How does a small helical protein grip a surface where greasy side chains lie beside charged groups and exposed backbone? It has to cover the nonpolar patches without crowding them or stranding a charge. The target here is an NlpC/P60 domain-containing protein from Selenomonas, and the binder is a 93-residue minibinder. All structures and outcomes come from computation, and no affinity has been measured.

Target sequence: MEESVDCSSFVQDVYRSMGILLPRDADQQELAMNHSVSLEGLNTDARYQKAAEAPVGALFFKPGHVMLYLGKDAKGTPLAIHSASSYFTFSGNKSKKHYIRRVLVSDLSYQNGKAVRTIDGMTSIGSCF

Starting binder: MRFLRLLRNKDKSERGAYVVAYFLFRALLKIRKRGDRDDEEYEEDLRKAFEVIIDSLEEKGLHKLAKKFEKLYDLSFNNKGFDVDSFFKIIEQ

The predicted pose of the binder on its target:
């Protein structure tokens, strides 16, 4: 999934209205977390397990992007809300770009232009609380 | 400042849910203030987000908190009293 460049600005705006000053940039927001769990080196299944174990309201980070964890659906799938511009699907050697340009609830499976799923591109799970 | 002080008085296990409520409320305010013709699709995604968090709270046995989120859901999508004061009246109870 290709994300909107303004996702971190939305997080900044909301935290500012709560009296918490976060950096504008998502990569800097990740470094500013009070509590953090790295996903480095974990395979896809372990990443989903870490996401499912996160407290509701955690921030999910990937390079240049941040998402808000909502909890699990009835099937146990972790769901996050984020701002997105597009995602890709792949069939054989061909790809297709799908435009979204809205806030959406995601199961972290949407792919970017290099066929990398959101979950596999995540770097850490953080919290300011 | 008011919201942050409220959060510090809540049990740590519940603080994340209150942060999500505030996020969703602020997101909805932003979309509605904009008046965009495509806002219906954005509001439907926010409606789904409320439904997810309510289900998650009930799964964890946090039924009183889930009822607060149902009130926020009604305020947000079924009520004319959608404003900051109404939000705080609900979550401060």
């Amino acid at each position: 999934m290709e994300e909107s460049v303004d996702c971190s600005s939305f997080v900044q705006d909301v935290y500012r209205s709560m009296g918490i000053l976060l950096p504008r940039d998502a990569d800097q927001q990740e470094l500013a977390m009070n509590h953090s769990v790295s996903l480095e080196g974990l395979n896809t299944d372990a990443r989903y397990q870490k996401a499912a174990e996160a407290p509701v309201g955690a921030l999910f980070f990937k390079p240049g992007h941040v998402m808000l964890y909502l909890g699990k659906d009835a099937k146990g799938t972790p769901l996050a809300i984020h701002s997105a511009s597009s995602y890709f699907t792949f069939s054989g050697n061909k790809s297709k770009k799908h435009y979204i340009r809205r806030v959406l609830v995601s199961d972290l499976s949407y792919q970017n232009g290099k066929a990398v799923r959101t979950i596999d591109g995540m770097t850490s799970i953080g919290s300011c609380f | 400042m008011r919201f942050l002080r409220l959060l510090r008085n809540k049990d740590k296990s519940e603080r994340g849910a209150y942060v999500v409520a505030y996020f969703l409320f602020r997101a909805l305010l932003k979309i509605r203030k904009r008046g965009d013709r495509d806002d219906e699709e954005y509001e439907e995604d926010l409606r789904k987000a409320f439904e997810v968090i309510i289900d998650s709270l009930e799964e964890k046995g946090l039924h009183k908190l889930a009822k607060k989120f149902e009130k926020l859901y009604d305020l947000s999508f079924n009520n004319k009293g959608f404003d900051v004061d109404s939000f705080f009246k609900i979550i401060e109870q």

Each variant is built on and compared with the template, the best design so far.

Binder V19, in helix 2, rests against target M18 and F129. Would ordering V19R be expected to give a better binder? No, a far worse one, with no reliable pose. A charge is probably costly to bury between these nonpolar side chains.

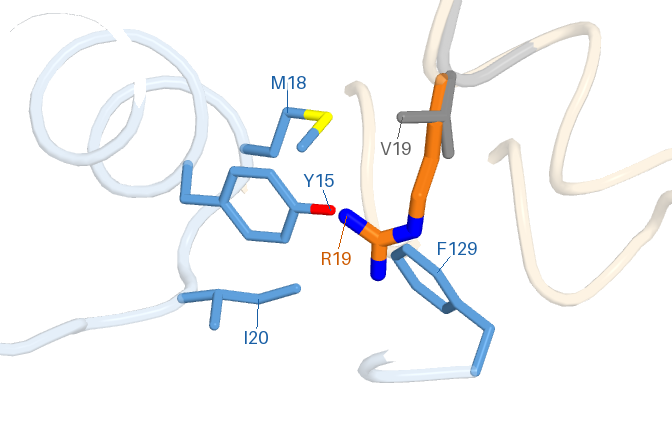
V19R is overlaid on the earlier pose near target Y15, M18 and F129, with the old side chain gray, the new one orange and target residues blue. Here and below, any dashes link polar atoms that lie close in one sampled model; some don't hold up in repeat predictions, and the text doesn't count them.

Binder L4, in helix 1, lies against target M18. Is predicted binding gained or reduced with L4R? Gained, and this becomes the template. The arginine only grazes target M18 and G19, while binder K12 reaches target F129 and binder V19 reaches target Y15. This edge position may prefer a polar residue that lets its neighbours settle.

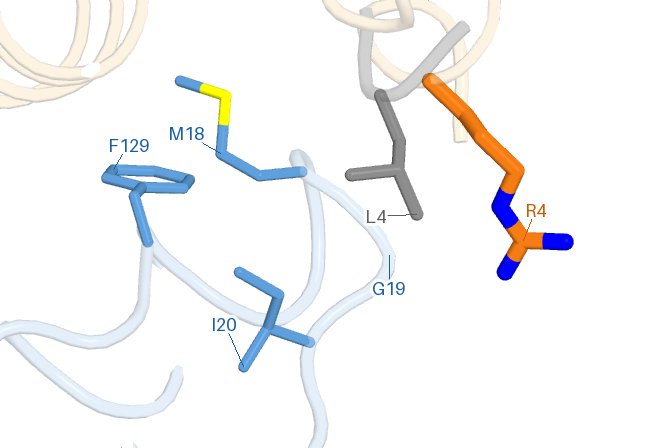
L4R is shown with target M18, G19, I20 and F129.

Binder F3 contacts target S17 and M18, G16 grazes target V56, G57 and F129, L46 grazes target I81 and V103, and I53 contacts target V56. Is the binder predicted to be worse than the template after F3W, G16F, L46E and I53M? Yes, far worse, and no dependable pose emerges. Crowding at 16 or an acid near nonpolar groups at 46 could be responsible, but neither is isolated.

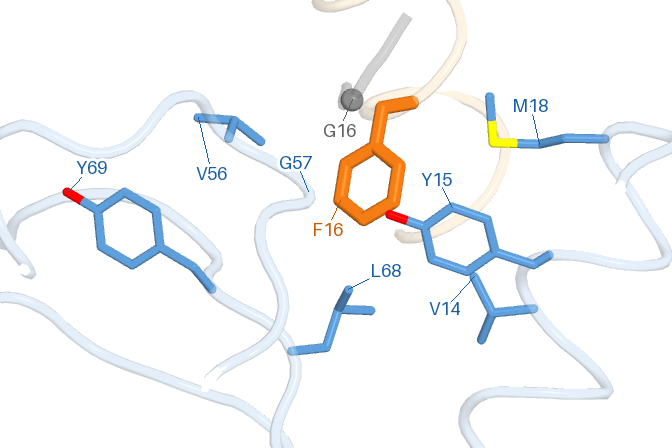
G16F is shown with target Y15, M18, V56, G57 and L68.

Binder Y42, in helix 3, leans on target R101 and R102 and hydrogen-bonds to the R101 backbone. With Y42H, does the modelled binder become less sticky? No, it is about equally sticky, and the template stands. Histidine keeps only the R102 contact, suggesting that the hydrogen bond is dispensable.

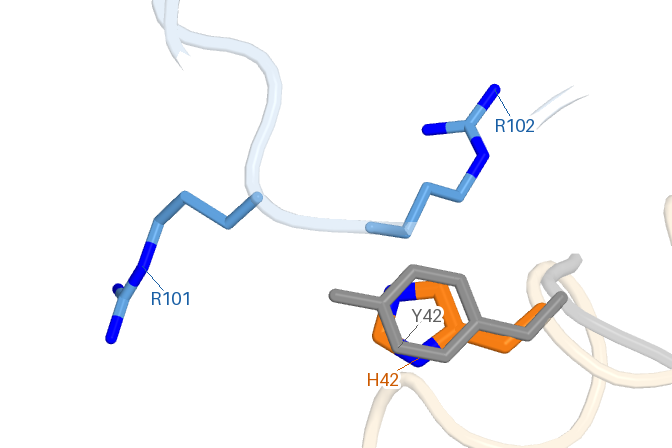
Y42H is shown with target R101 and R102.

Binder M1 and R4 skim the target around S17 and M18, F23 sits against target F10, V14, L68 and I81, and D45 touches target L104 and pairs with R102. Do M1N, R4Y, F23P and D45A make the binder stickier in the prediction? No, less sticky. The pose shifts, P23 meets target M18 instead, and A45 touches target V103 and L104 without a salt bridge. Losing the ring, putting proline in a helix and removing the acid are all plausible causes.

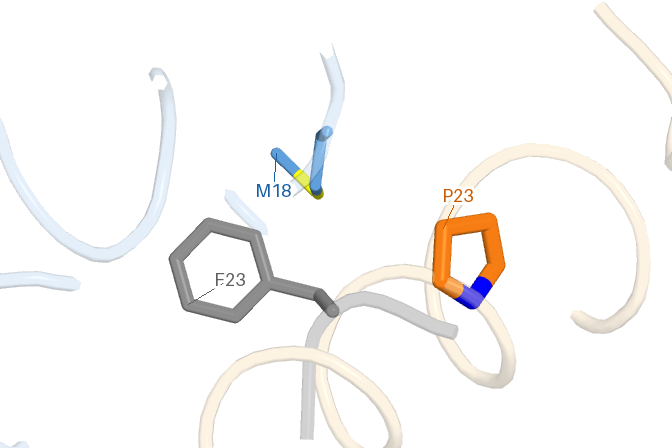
F23P is shown with target M18, the old binder overlaid on the new pose.

The template still has Y42 against target R101 and R102. Would Y42S be expected to give a better binder? Yes, and it is carried forward. Serine only brushes target R102 and V103, but binder D45 gains a hydrogen bond to the target V105 backbone. Removing the ring, which histidine does not do, may let helix 3 sit more snugly along this strand.

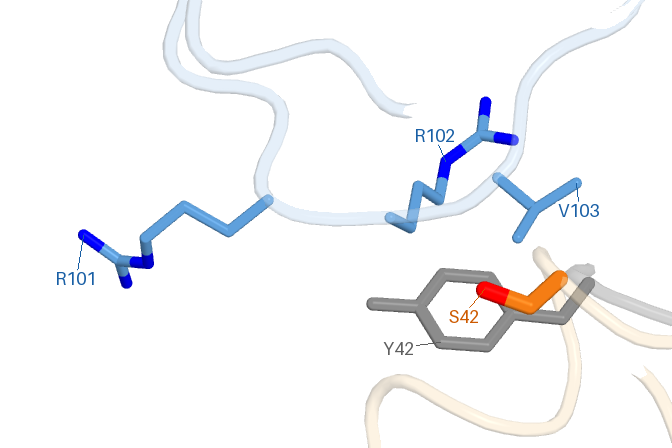
Y42S is shown with target R101, R102 and V103.

Binder A17 grazes target V56, F23 covers the patch around target F10, R26 touches F10 and pairs with target D13, and S56 hydrogen-bonds to the target K72 backbone. Is predicted binding gained or reduced with A17F, F23Q, R26K and S56N? Neither, so the template stays. F17 rests on target V56, Q23 keeps most of the ring's contacts, K26 preserves the salt bridge, and N56 keeps the hydrogen bond while reaching target G71. Gains and losses may cancel.

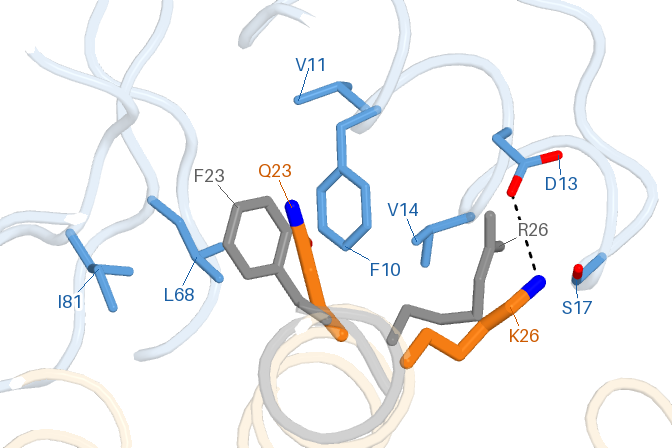
F23Q and R26K are shown with target F10, D13, V14, L68 and I81.

Binder R4 skims target S17 to G19, R15 contacts target F129, G16 grazes target V56, G57 and F129, and V19 touches target Y15, M18 and F129. Is the modelled binder worse after R4L, R15Q, G16M and V19W? Yes, far worse. M16 and W19 both reach many target residues, including G57 and F129, yet binder F23 loses target I81 and binder I53 loses target V56. The two bulky residues may prop the helices out of place, though the blame cannot be divided.

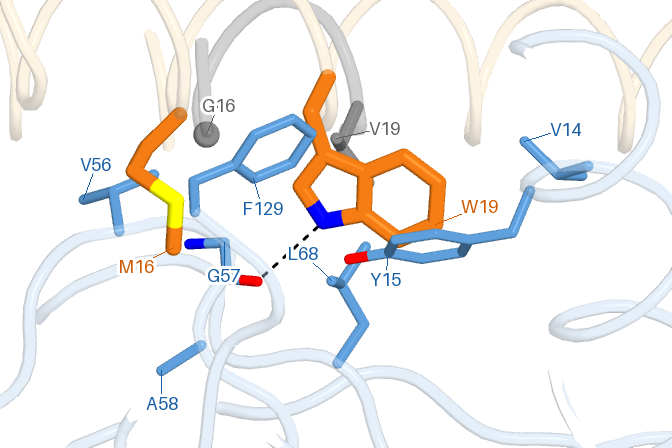
V19W and G16M are shown with target Y15, V56, G57, L68 and F129.

Binder V19 still meets target Y15, M18 and F129. With V19F alone, is the binder predicted to become less sticky? Yes, less sticky. The ring adds target V14, G57 and L68, but binder R15 loses target F129 and binder F23 trades target I81 for V11. In this setting, the extra bulk seems to disturb its neighbours.

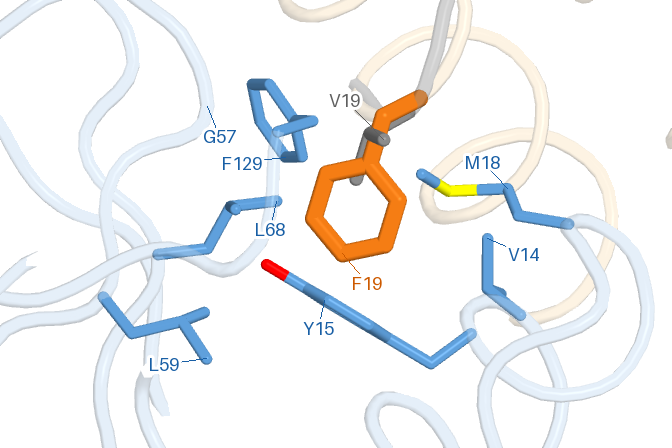
V19F is shown with target V14, Y15, M18, G57, L68 and F129.

Binder A27, in helix 2, touches target F10. Does A27T make the modelled binder stickier? No, about equally sticky, and it is not kept. Threonine also reaches target V103, so there appears to be room for a small branch but little reward.

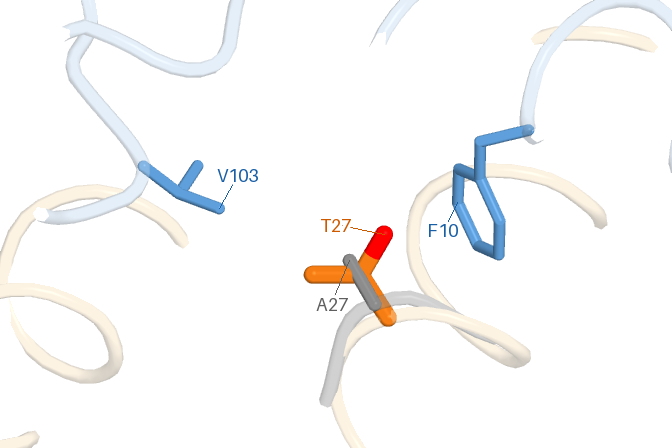
A27T is shown with target F10 and V103.

Binder K48, in helix 3, lies against target V105. Would K48E be expected to give a better binder? No, a far worse one. Glutamate only grazes target L79 and V105, and binder V19 loses target Y15. The shorter chain probably covers the valine poorly, and the reversed charge may add to the cost.

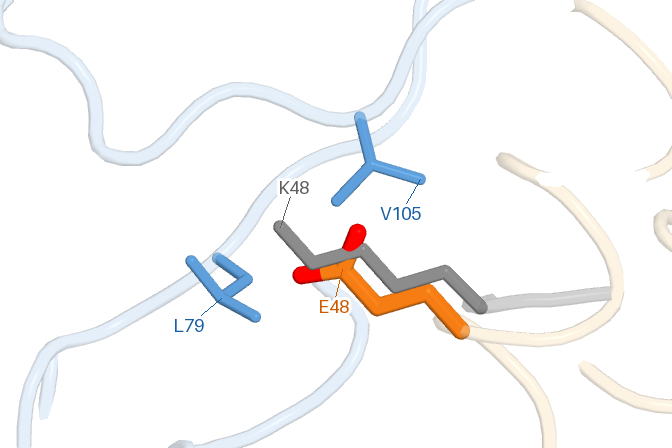
K48E is shown with target L79 and V105.

Binder L46 rests on target V103. Is predicted binding gained or reduced with L46K? Reduced. Lysine finds no lasting contact, and neighbouring binder D45 loses both target L104 and its hydrogen bond to the V105 backbone. Leucine likely helps hold this part of helix 3 against the strand.

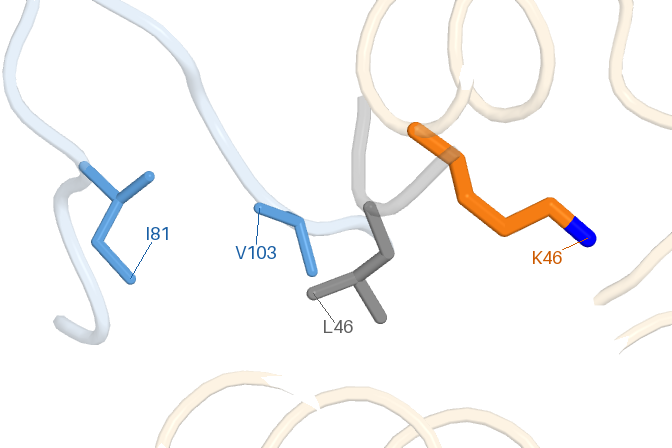
L46K is shown with target I81 and V103.

Binder I31, in helix 2, just brushes target V103. Is the modelled binder worse than the template after I31V? No, it binds about the same, and isoleucine stays. Valine makes no persistent contact, suggesting that this position is peripheral.

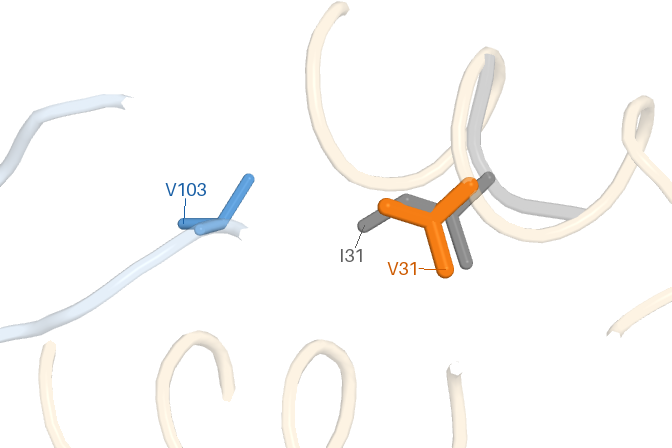
I31V is shown with target V103.

Binder K48 still lies on target V105. With K48M, is the binder predicted to become less sticky? Yes, less sticky. Methionine keeps that contact, so packing does not explain the loss. Together with the larger drop for glutamate, this suggests that the positive charge matters, although no salt bridge to the target appears.

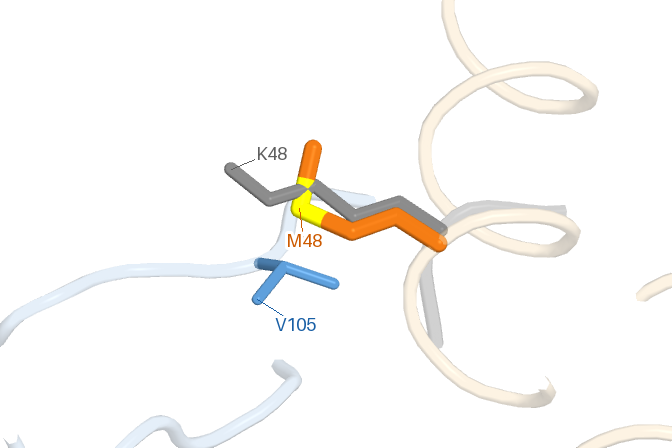
K48M is shown with target V105.

Binder R4 skims target S17, M18 and G19. Does R4S make the binder stickier in the prediction? No, about equally sticky, so arginine remains. Serine skims the same residues. The earlier gain may therefore owe more to replacing leucine with something polar than to arginine itself.

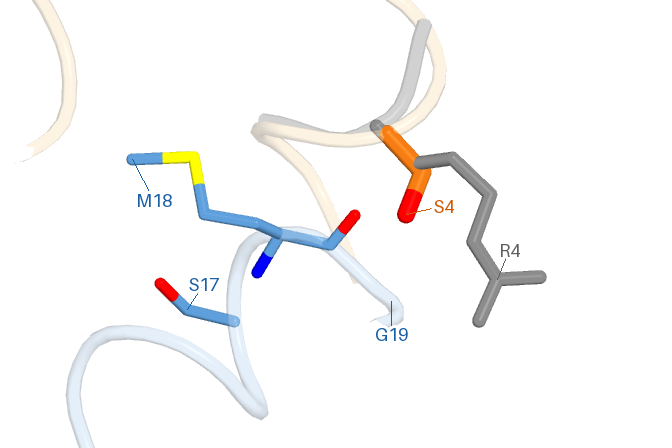
R4S is shown with target S17, M18 and G19.

Binder V19 touches target Y15, M18 and F129, E43 has no lasting target contact, I53 rests on target V56, and S56 hydrogen-bonds to the target K72 backbone. Would V19F, E43I, I53V and S56N together be expected to give a better binder? Yes, and all four enter the template. F19 adds target G57 and L68, I43 stays off the interface, V53 grazes target L70, and N56 keeps the hydrogen bond and adds target G71. Binder V20 now meets target V56. Since V19F alone lowers predicted binding, context matters: the smaller residue at 53 may help accommodate the ring, but no variant tests that separately.

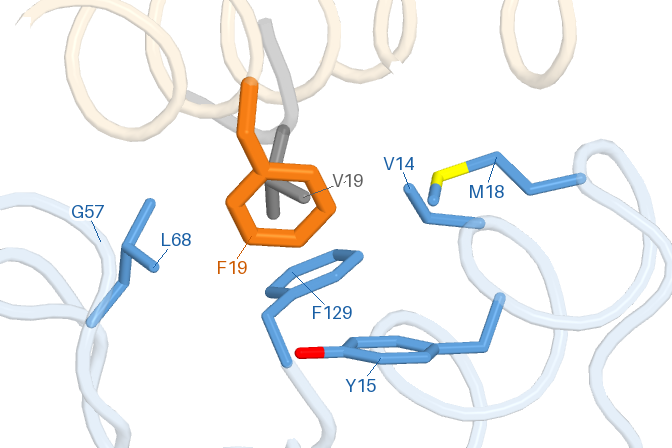
V19F is shown with target V14, Y15, M18, G57, L68 and F129.

Binder F19 sits among target Y15, M18, G57, L68 and F129, E41 pairs with target R102, A49 touches target L70, and V52 meets target L70, G71 and L79. Is predicted binding gained or reduced with F19L, E41D, A49L and V52Y? Greatly reduced. L19 contacts only target V56, D41 loses the salt bridge, and L49 and Y52 leave target L70 for V105 and D73, respectively. With several anchors disturbed, no single replacement can be blamed.

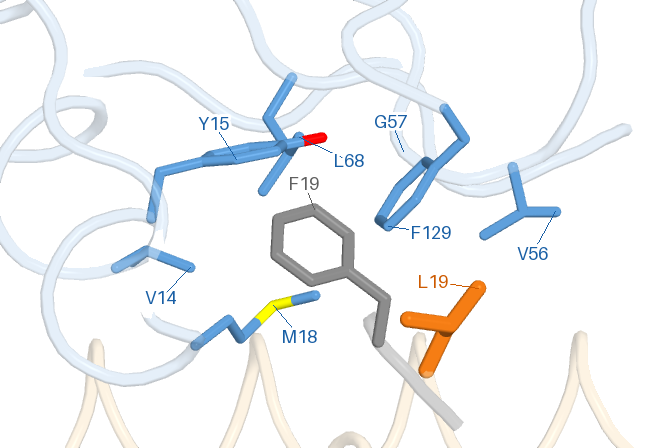
F19L is shown with target Y15, M18, V56, G57, L68 and F129.

Binder K60, in helix 3, grazes target V56. Is the modelled binder worse after K60R? No, it binds about the same, and lysine stays. Arginine keeps the charge and makes no lasting contact, as might be expected at an exposed rim.

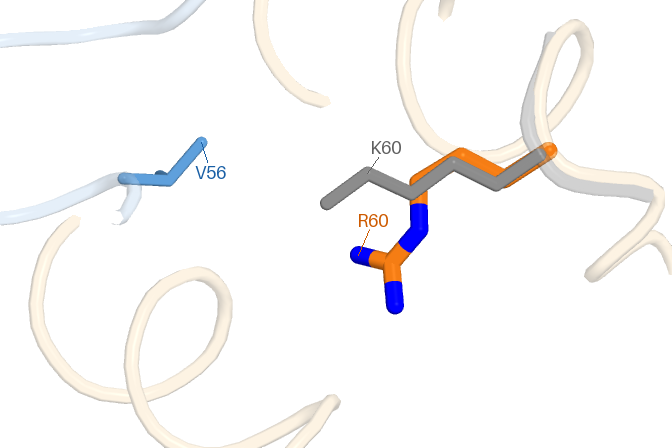
K60R is shown with target V56.

Binder A49 sits against target L70. With A49I, is the binder predicted to become less sticky? Yes, far less sticky. Isoleucine adds target I81 and V105, but binder L24 loses target I81 and binder E41 no longer packs against target R102. The larger side chain probably wedges helix 3 outward, which would also fit the result for the variant containing A49L.

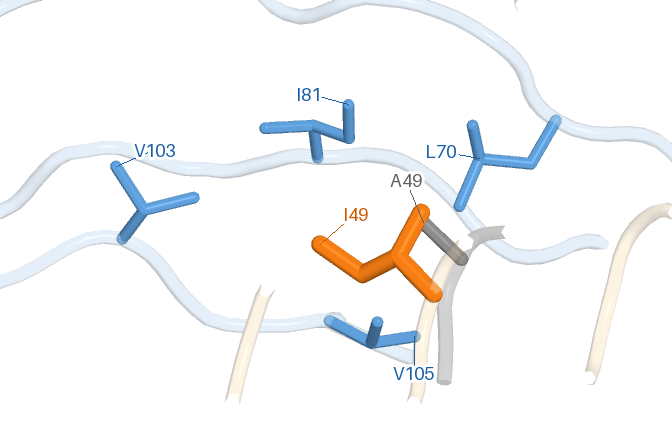
A49I is shown with target L70, I81, V103 and V105.

The best design carries L4R, V19F, Y42S, E43I, I53V and S56N. It has a confidently modelled interface and is predicted to bind far better than the starting binder.

Final binder: MRFRRLLRNKDKSERGAYFVAYFLFRALLKIRKRGDRDDEESIEDLRKAFEVVIDNLEEKGLHKLAKKFEKLYDLSFNNKGFDVDSFFKIIEQ

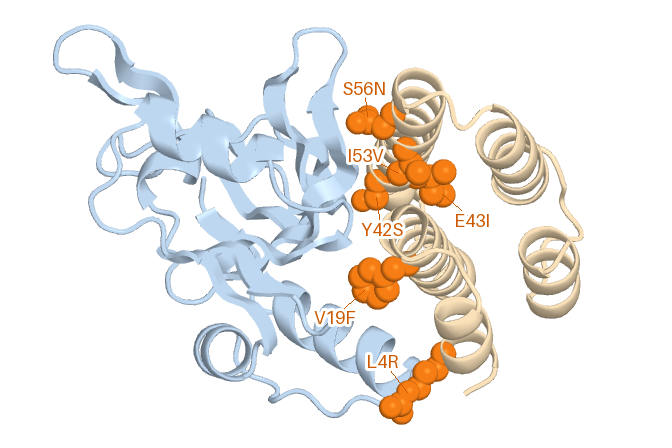
The final complex is shown with the target pale blue, the binder pale orange and the side chains that differ from the start as orange spheres.

What does this target want from a binder? The predictions favor a nonpolar face on helix 2, with binder positions 19, 20 and 23 covering target F10, V14, Y15, M18, L68 and F129. Position 19 suits valine, or phenylalanine when accompanied by the other replacements. At the edge, position 4 does well with a polar residue.

Along helix 3, the predictions favor a small serine at 42, leucine at 46 against target V103, lysine at 48 over target V105, and compact A49 and V52 against target L70. Binder E41 and D45 pair with target R102, while S42, D45 and N56 hydrogen-bond to the target backbone, though the two acids are never replaced on their own. The models disfavor a charge at 19 or 46, loss of the positive charge at 48, and added bulk at 49 or, less certainly, at 16. A larger side chain that touches more of this target can still lower predicted binding, apparently by unseating its neighbours.